Redesigning a minibinder for a CopG family regulator

The target was a CopG family transcriptional regulator from Bacillaceae: MIEGKGLGGKRVHRVNVSLTNKQAFKLNRLGTACNMKPTTLAAVLIEKGLNDDRLVSELQKEYCTEKAYRVIVVNNSGELNYVLSGREDIT

The starting binder had 68 residues: SDFHYLPINITPIEKDGEQHYKVEVKYPADSDVSKRRLRRIARRVLREFGINPKKAEIELIPEKDLNQ

The site combined a polar helical face of the target (Asp53 to Lys61), nearby Arg70, strands bearing hydrophobic Ile72, Val73, Val74 and Val83, and acidic Glu88 and Asp89. The binder's first strand paired with the target's backbone at Val73, Asn75 and Ser77, while its helix covered the target's Val74, Val83 and Asp89. All structures and binding outcomes here were computed, with no experiment behind them. Each round mutated the best design so far, called the parent.

1. For binding to the target, H4Y+P7L was predicted to be highly beneficial. The binder's His4 had rested against target Lys61, whereas the larger Tyr4 also reached Gln60, Cys64 and Arg70. Binder Leu7 settled against target Asp53 and Val73, which proline had only grazed, and neighbouring Leu6 gained backbone pairing with Val73. Either the larger ring or a more regular strand could have helped. This became the parent.

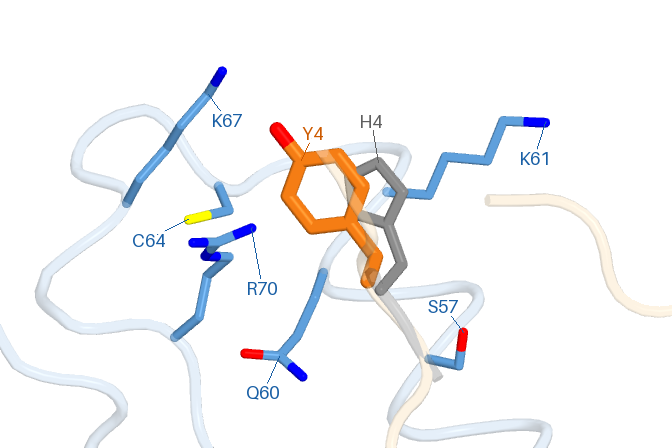
H4Y, with the old side chain gray, the new one orange, and target residues including Gln60, Lys61, Cys64 and Arg70 blue. Throughout, dashed lines are the polar contacts of just the one model drawn; only those that persist from model to model count as bonds in the text.

2. On this prediction, F3Q would make binding weaker. The binder lost its backbone hydrogen bond from position 3 to target Arg70, and its Asp2 salt bridge to the same arginine. Phenylalanine may have helped position this loop.

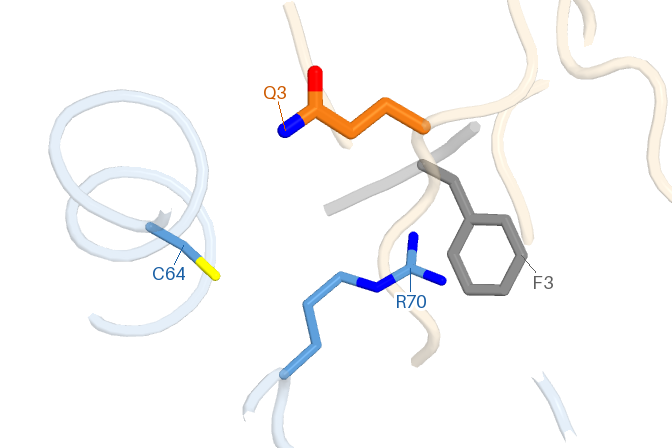
F3Q beside target Cys64 and Arg70.

3. Carrying V45Y+N67Y, the binder was expected to bind far more weakly than the parent. Its Val45 had fitted against target Val74, but tyrosine lay against Ile72 and Val83 instead, perhaps too bulky for the original space. Binder residue 67 moved from target Lys61 to Ser57, and the binder's Tyr4 lost part of its hold.

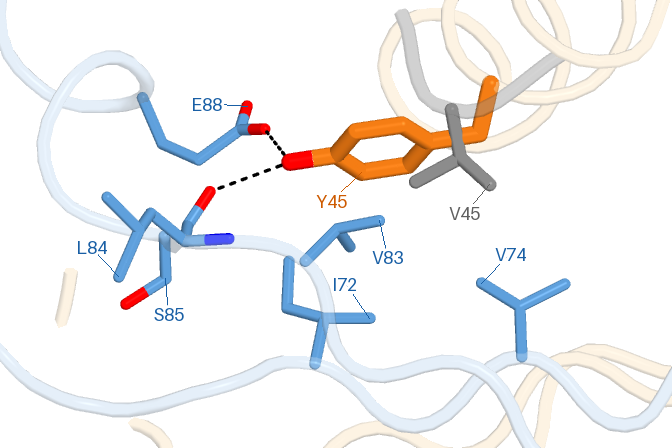
V45Y among target Ile72, Val74, Val83 and Leu84.

4. For predicted binding, Y4D+R37K was inconsequential, so the parent stayed. Binder Asp4 retained only target Lys61, while binder Lys37 gave up a salt bridge to target Asp89 but escaped the like charge of Arg70. Losses and gains may have cancelled.

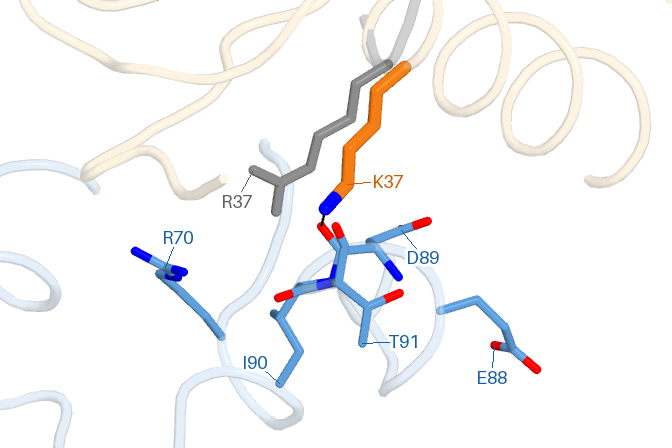
R37K near target Arg70, Asp89 and Thr91.

5. In the model, I10E+P12L would weaken binding. Binder Glu10 kept the strand pairing and added a hydrogen bond to target Asn76, but put a charge against hydrophobic Val74, a possible cost. Binder residue 12 only skimmed target Ser77 either way.

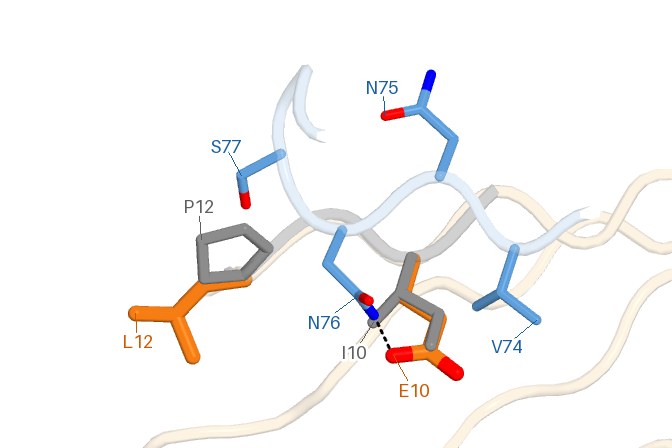
I10E+P12L along target Val74 to Ser77.

6. With L66I, the design was predicted to bind more strongly and became the parent. Binder Leu66 had hardly reached target Arg54, whereas isoleucine nestled against it. The binder's Tyr5 also met that arginine and its Asp65 formed a salt bridge there, suggesting that the different branching repositioned the tail.

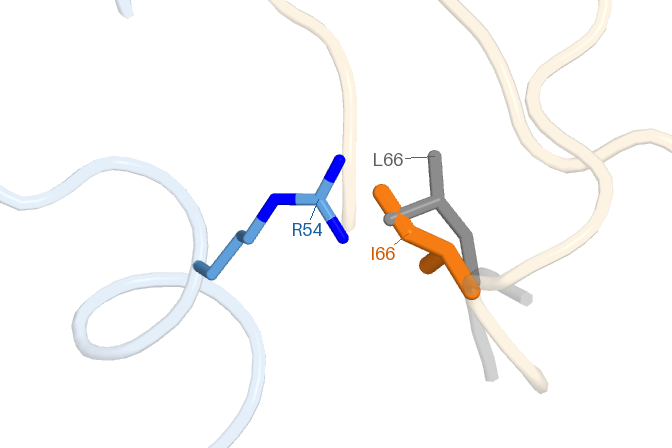
L66I beside target Arg54.

7. For computed binding, E18K made little difference and was dropped. Binder position 18 made no lasting target contact with either charge, though the binder's Asp65 lost its salt bridge to target Arg54.

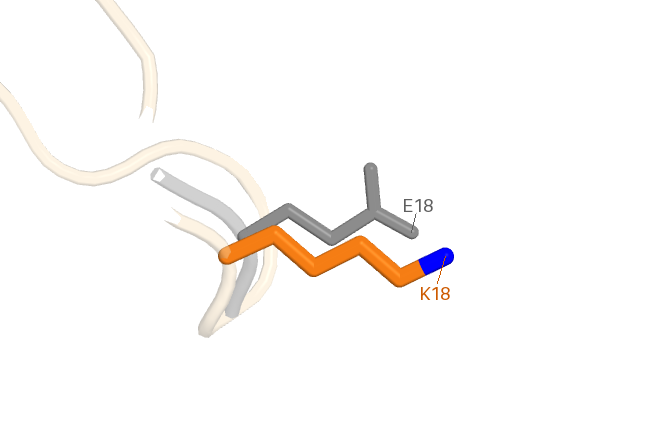
E18K, with no target residue close enough to draw.

8. As modelled, F3Y+Y4S+E24N+A29K would make binding much weaker. Binder Tyr3 added a hydrogen bond to target Ser85, but little Ser4 could not cover the target helix, and adjacent Tyr5 let go of target Asp53 and Arg54. Binder positions 24 and 29 lay outside the interface, making the missing ring a plausible cause.

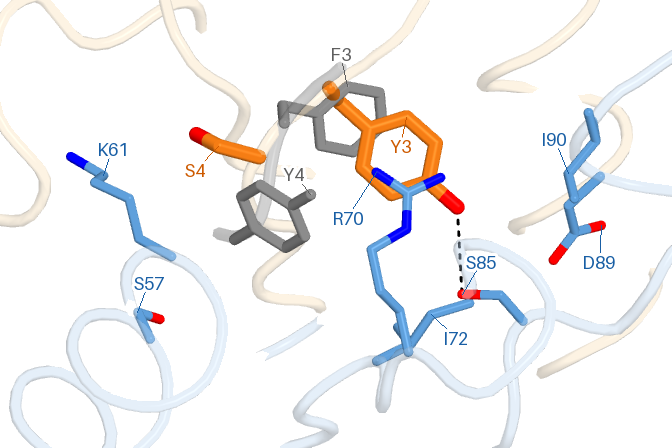
F3Y+Y4S near target Ser57, Lys61, Arg70 and Ser85.

9. Carrying I8K+I10L+R37K+E48F, the binder was predicted to be far weaker than the parent. Its Lys8 brought a charge against the target's hydrophobic Ile72 and Val74, its Leu10 lost backbone pairing with target Ser77, and its Lys37 withdrew from target Thr91. These changes apparently outweighed the new contact of binder Phe48 with target Val83.

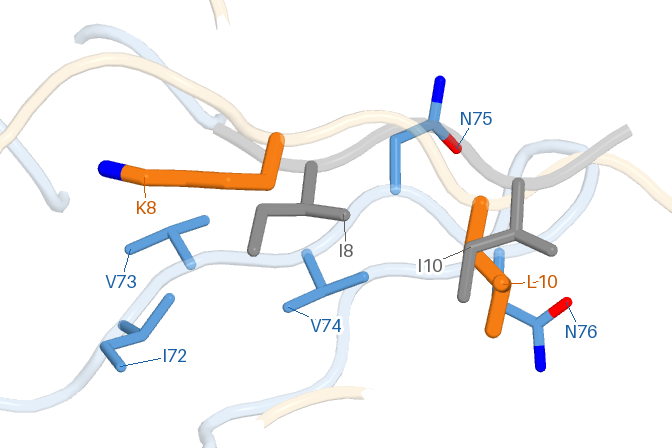
I8K+I10L along target Ile72 to Asn76.

10. For binding to the target, I8M+N9L+E48D+Q68L was predicted to be very harmful. Binder residue 8 traded target Ile72 for Val74, and binder Leu9 could not supply asparagine's hydrogen bond to target Asn75. The binder's Asp48 stayed peripheral, its Leu68 found target Arg54, and its Tyr4 loosened. No single mutation could be blamed.

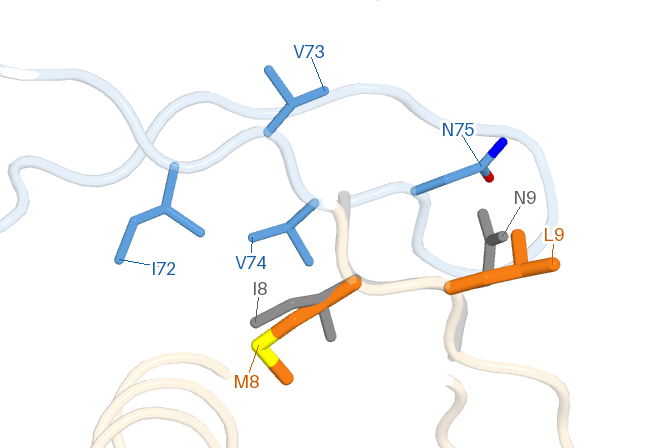
I8M+N9L along target Ile72 to Asn75.

11. On this prediction, Y4S+I66V would make binding weaker. Both side chains shrank: binder Ser4 made only a backbone hydrogen bond to target Arg70, and binder Val66 no longer leaned on target Arg54. Poorer coverage of the target helix was a likely cause.

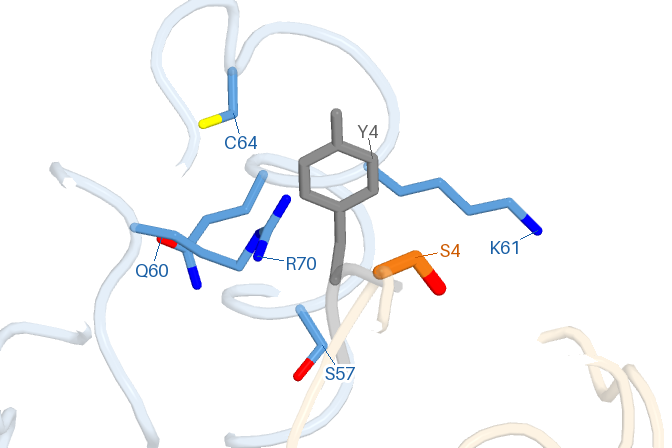
Y4S facing target Gln60, Lys61, Cys64 and Arg70.

12. With N52D, the design was expected to bind much like the parent, which stayed. Neither side chain in this binder loop engaged the target. A new backbone hydrogen bond from binder Tyr4 to target Gln60 brought no evident benefit.

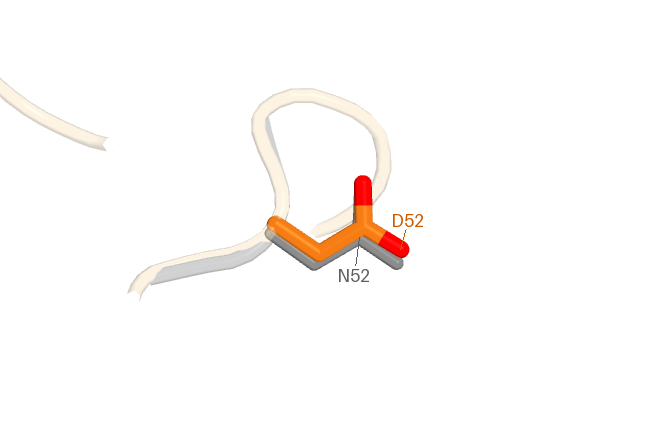
N52D, with no target residue close enough to draw.

13. For modelled binding, P28D+D32N+V33I+R37T was beneficial, giving a new parent. Of these binder positions, only 37 touched the target, and threonine largely surrendered arginine's contacts with target Asp89 and Thr91. Meanwhile, target Arg70 gained a backbone hydrogen bond from binder Ser1 and contact with Phe3, although binder Ile66 stopped leaning on target Arg54. Removing positive charge near Arg70 may have helped, but the contacts did not settle the cause.

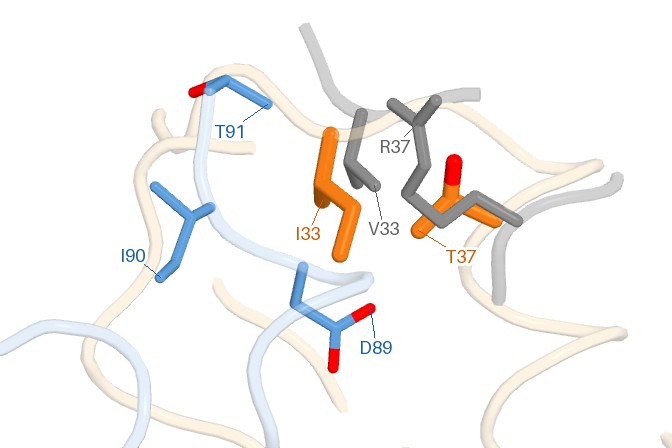
V33I+R37T, shown with target Asp89, Ile90 and Thr91.

14. By this calculation, Y4W would leave binding about the same, and tyrosine stayed. Binder Trp4 covered the same target patch and reached Lys67, but lost the backbone hydrogen bond to Gln60. Either large ring seemed to suit these long target side chains.

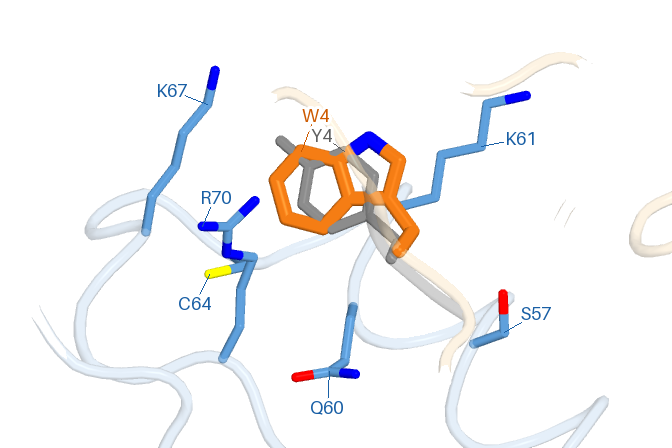
Y4W against target Gln60, Lys61, Cys64, Lys67 and Arg70.

15. Carrying Y4D, the binder was predicted to be far weaker than the parent. Its Asp4 formed a salt bridge with target Arg70 but abandoned Gln60 and Cys64, and its Leu6 lost pairing with target Val73. Here a charge pair apparently could not replace the ring. In round 4, R37K or the different parent may have masked this cost.

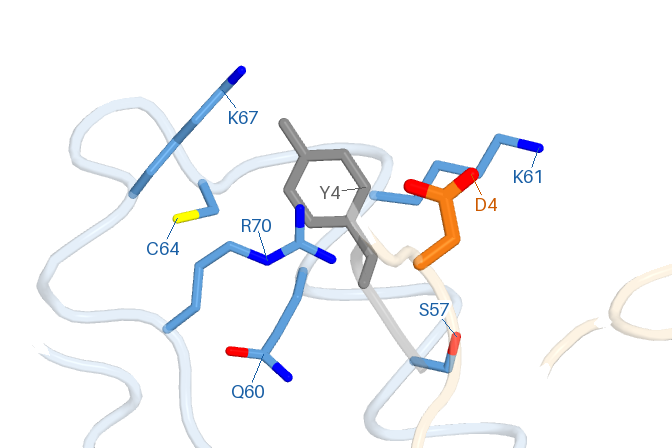
Y4D near target Gln60, Lys61, Cys64 and Arg70.

16. For predicted binding, F3R+Y5Q+L6M+R44K was very harmful. The binder shifted, its residue 3 leaving target Arg70 and its residue 5 leaving Asp53 and Arg54, while its Met6 preserved leucine's contacts. Binder Arg44 had tied together target Asp89 and the Leu84 and Ser85 backbone. Lysine held none of them, perhaps for lack of arginine's broad hydrogen-bonding head.

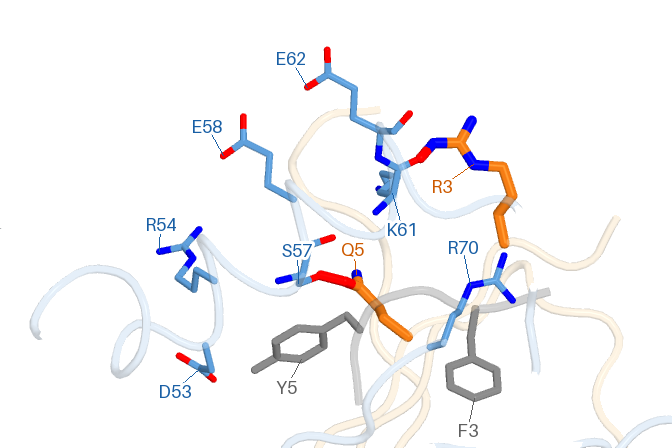
F3R+Y5Q near target Asp53, Ser57, Lys61 and Arg70.

17. On this prediction, L6Q+L7R+P12V+K64Y would greatly weaken binding. Binder Gln6 turned to target Arg70, losing Ile72 and the Val73 pairing. Binder Arg7 formed a salt bridge with target Asp53 but approached positively charged Arg54. The binder's Val12 and Tyr64 made little or no contact, so the polar strand mutations were the likelier cause.

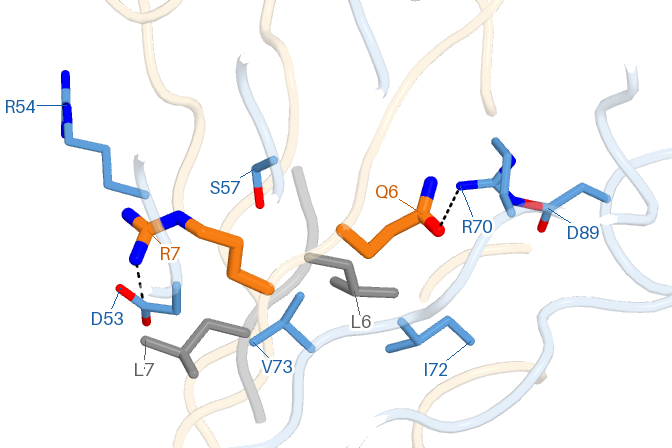
L6Q+L7R near target Asp53, Arg54, Ile72 and Val73.

18. With Y4S+L6I+V45Y+F49W, the design was expected to bind far more weakly than the parent. The binder moved, its Ser4 leaving the target helix and its Ile6 losing pairing with target Val73. Its Tyr45 reached target Val83 and Asn81, but its Trp49 kept only Asn81, where phenylalanine had also covered Val74, Asn76 and Val83. The enlarged side chains may have crowded each other.

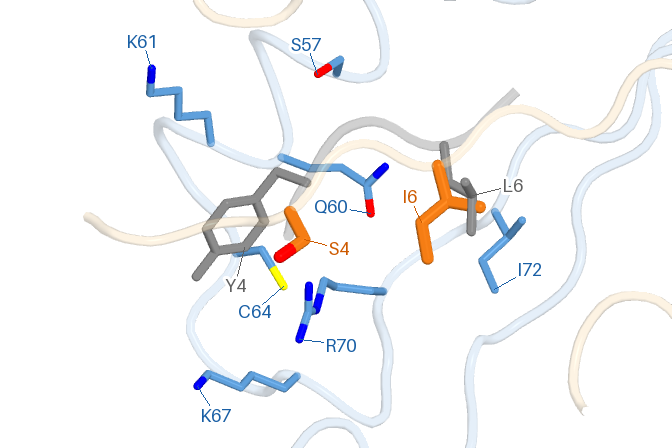
Y4S+L6I near target Gln60, Lys61, Arg70 and Ile72.

19. For binding to the target, Y4H+T11N+K26H+E59K was computed to be very harmful. Binder His4 merely brushed target Ser57, and the binder's Ser1 and Phe3 lost their backbone hydrogen bonds to target Arg70. The other mutated positions had no lasting target contact, which pointed to the loss of tyrosine without proving it.

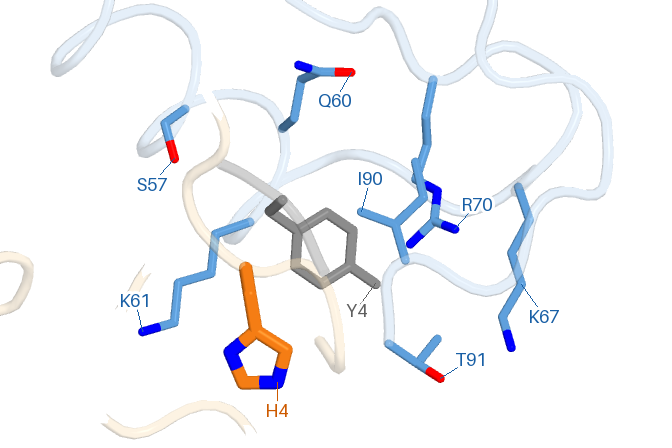
Y4H near target Ser57, Gln60, Lys61 and Arg70.

The best design came from round 13 and was predicted to bind far better than the start, with a confidently modelled interface. It carried H4Y+P7L+P28D+D32N+V33I+R37T+L66I: SDFYYLLINITPIEKDGEQHYKVEVKYDADSNISKRTLRRIARRVLREFGINPKKAEIELIPEKDINQ

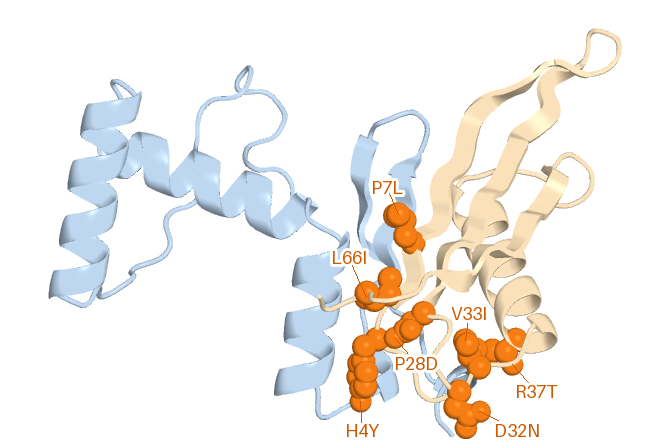
The final complex, with the target pale blue, the binder pale orange and its mutated side chains as orange spheres.

For this target, the predictions favored a large aromatic at binder position 4, tyrosine or tryptophan, across the target's Gln60, Lys61, Cys64 and Arg70. On either side, they favored binder Phe3 at target Arg70 and binder Tyr5 at target Asp53, Arg54 and Ser57. Isoleucine was preferred to leucine at binder position 66, near target Arg54.

They also favored a mostly hydrophobic binder strand (Leu6, Leu7, Ile8 and Ile10, with Asn9 for hydrogen bonding) paired with the target's backbone. On the binder's helix, compact Val45 and aromatic Phe49 covered target Val74, while Arg44 held target Asp89. These strand and helix preferences came from combined mutations, so each was less certain. The predictions generally argued against shrinking binder residue 4, putting polar or charged side chains at the strand's hydrophobic positions, and enlarging residues 45 and 49, even when a new hydrogen bond or salt bridge came in exchange.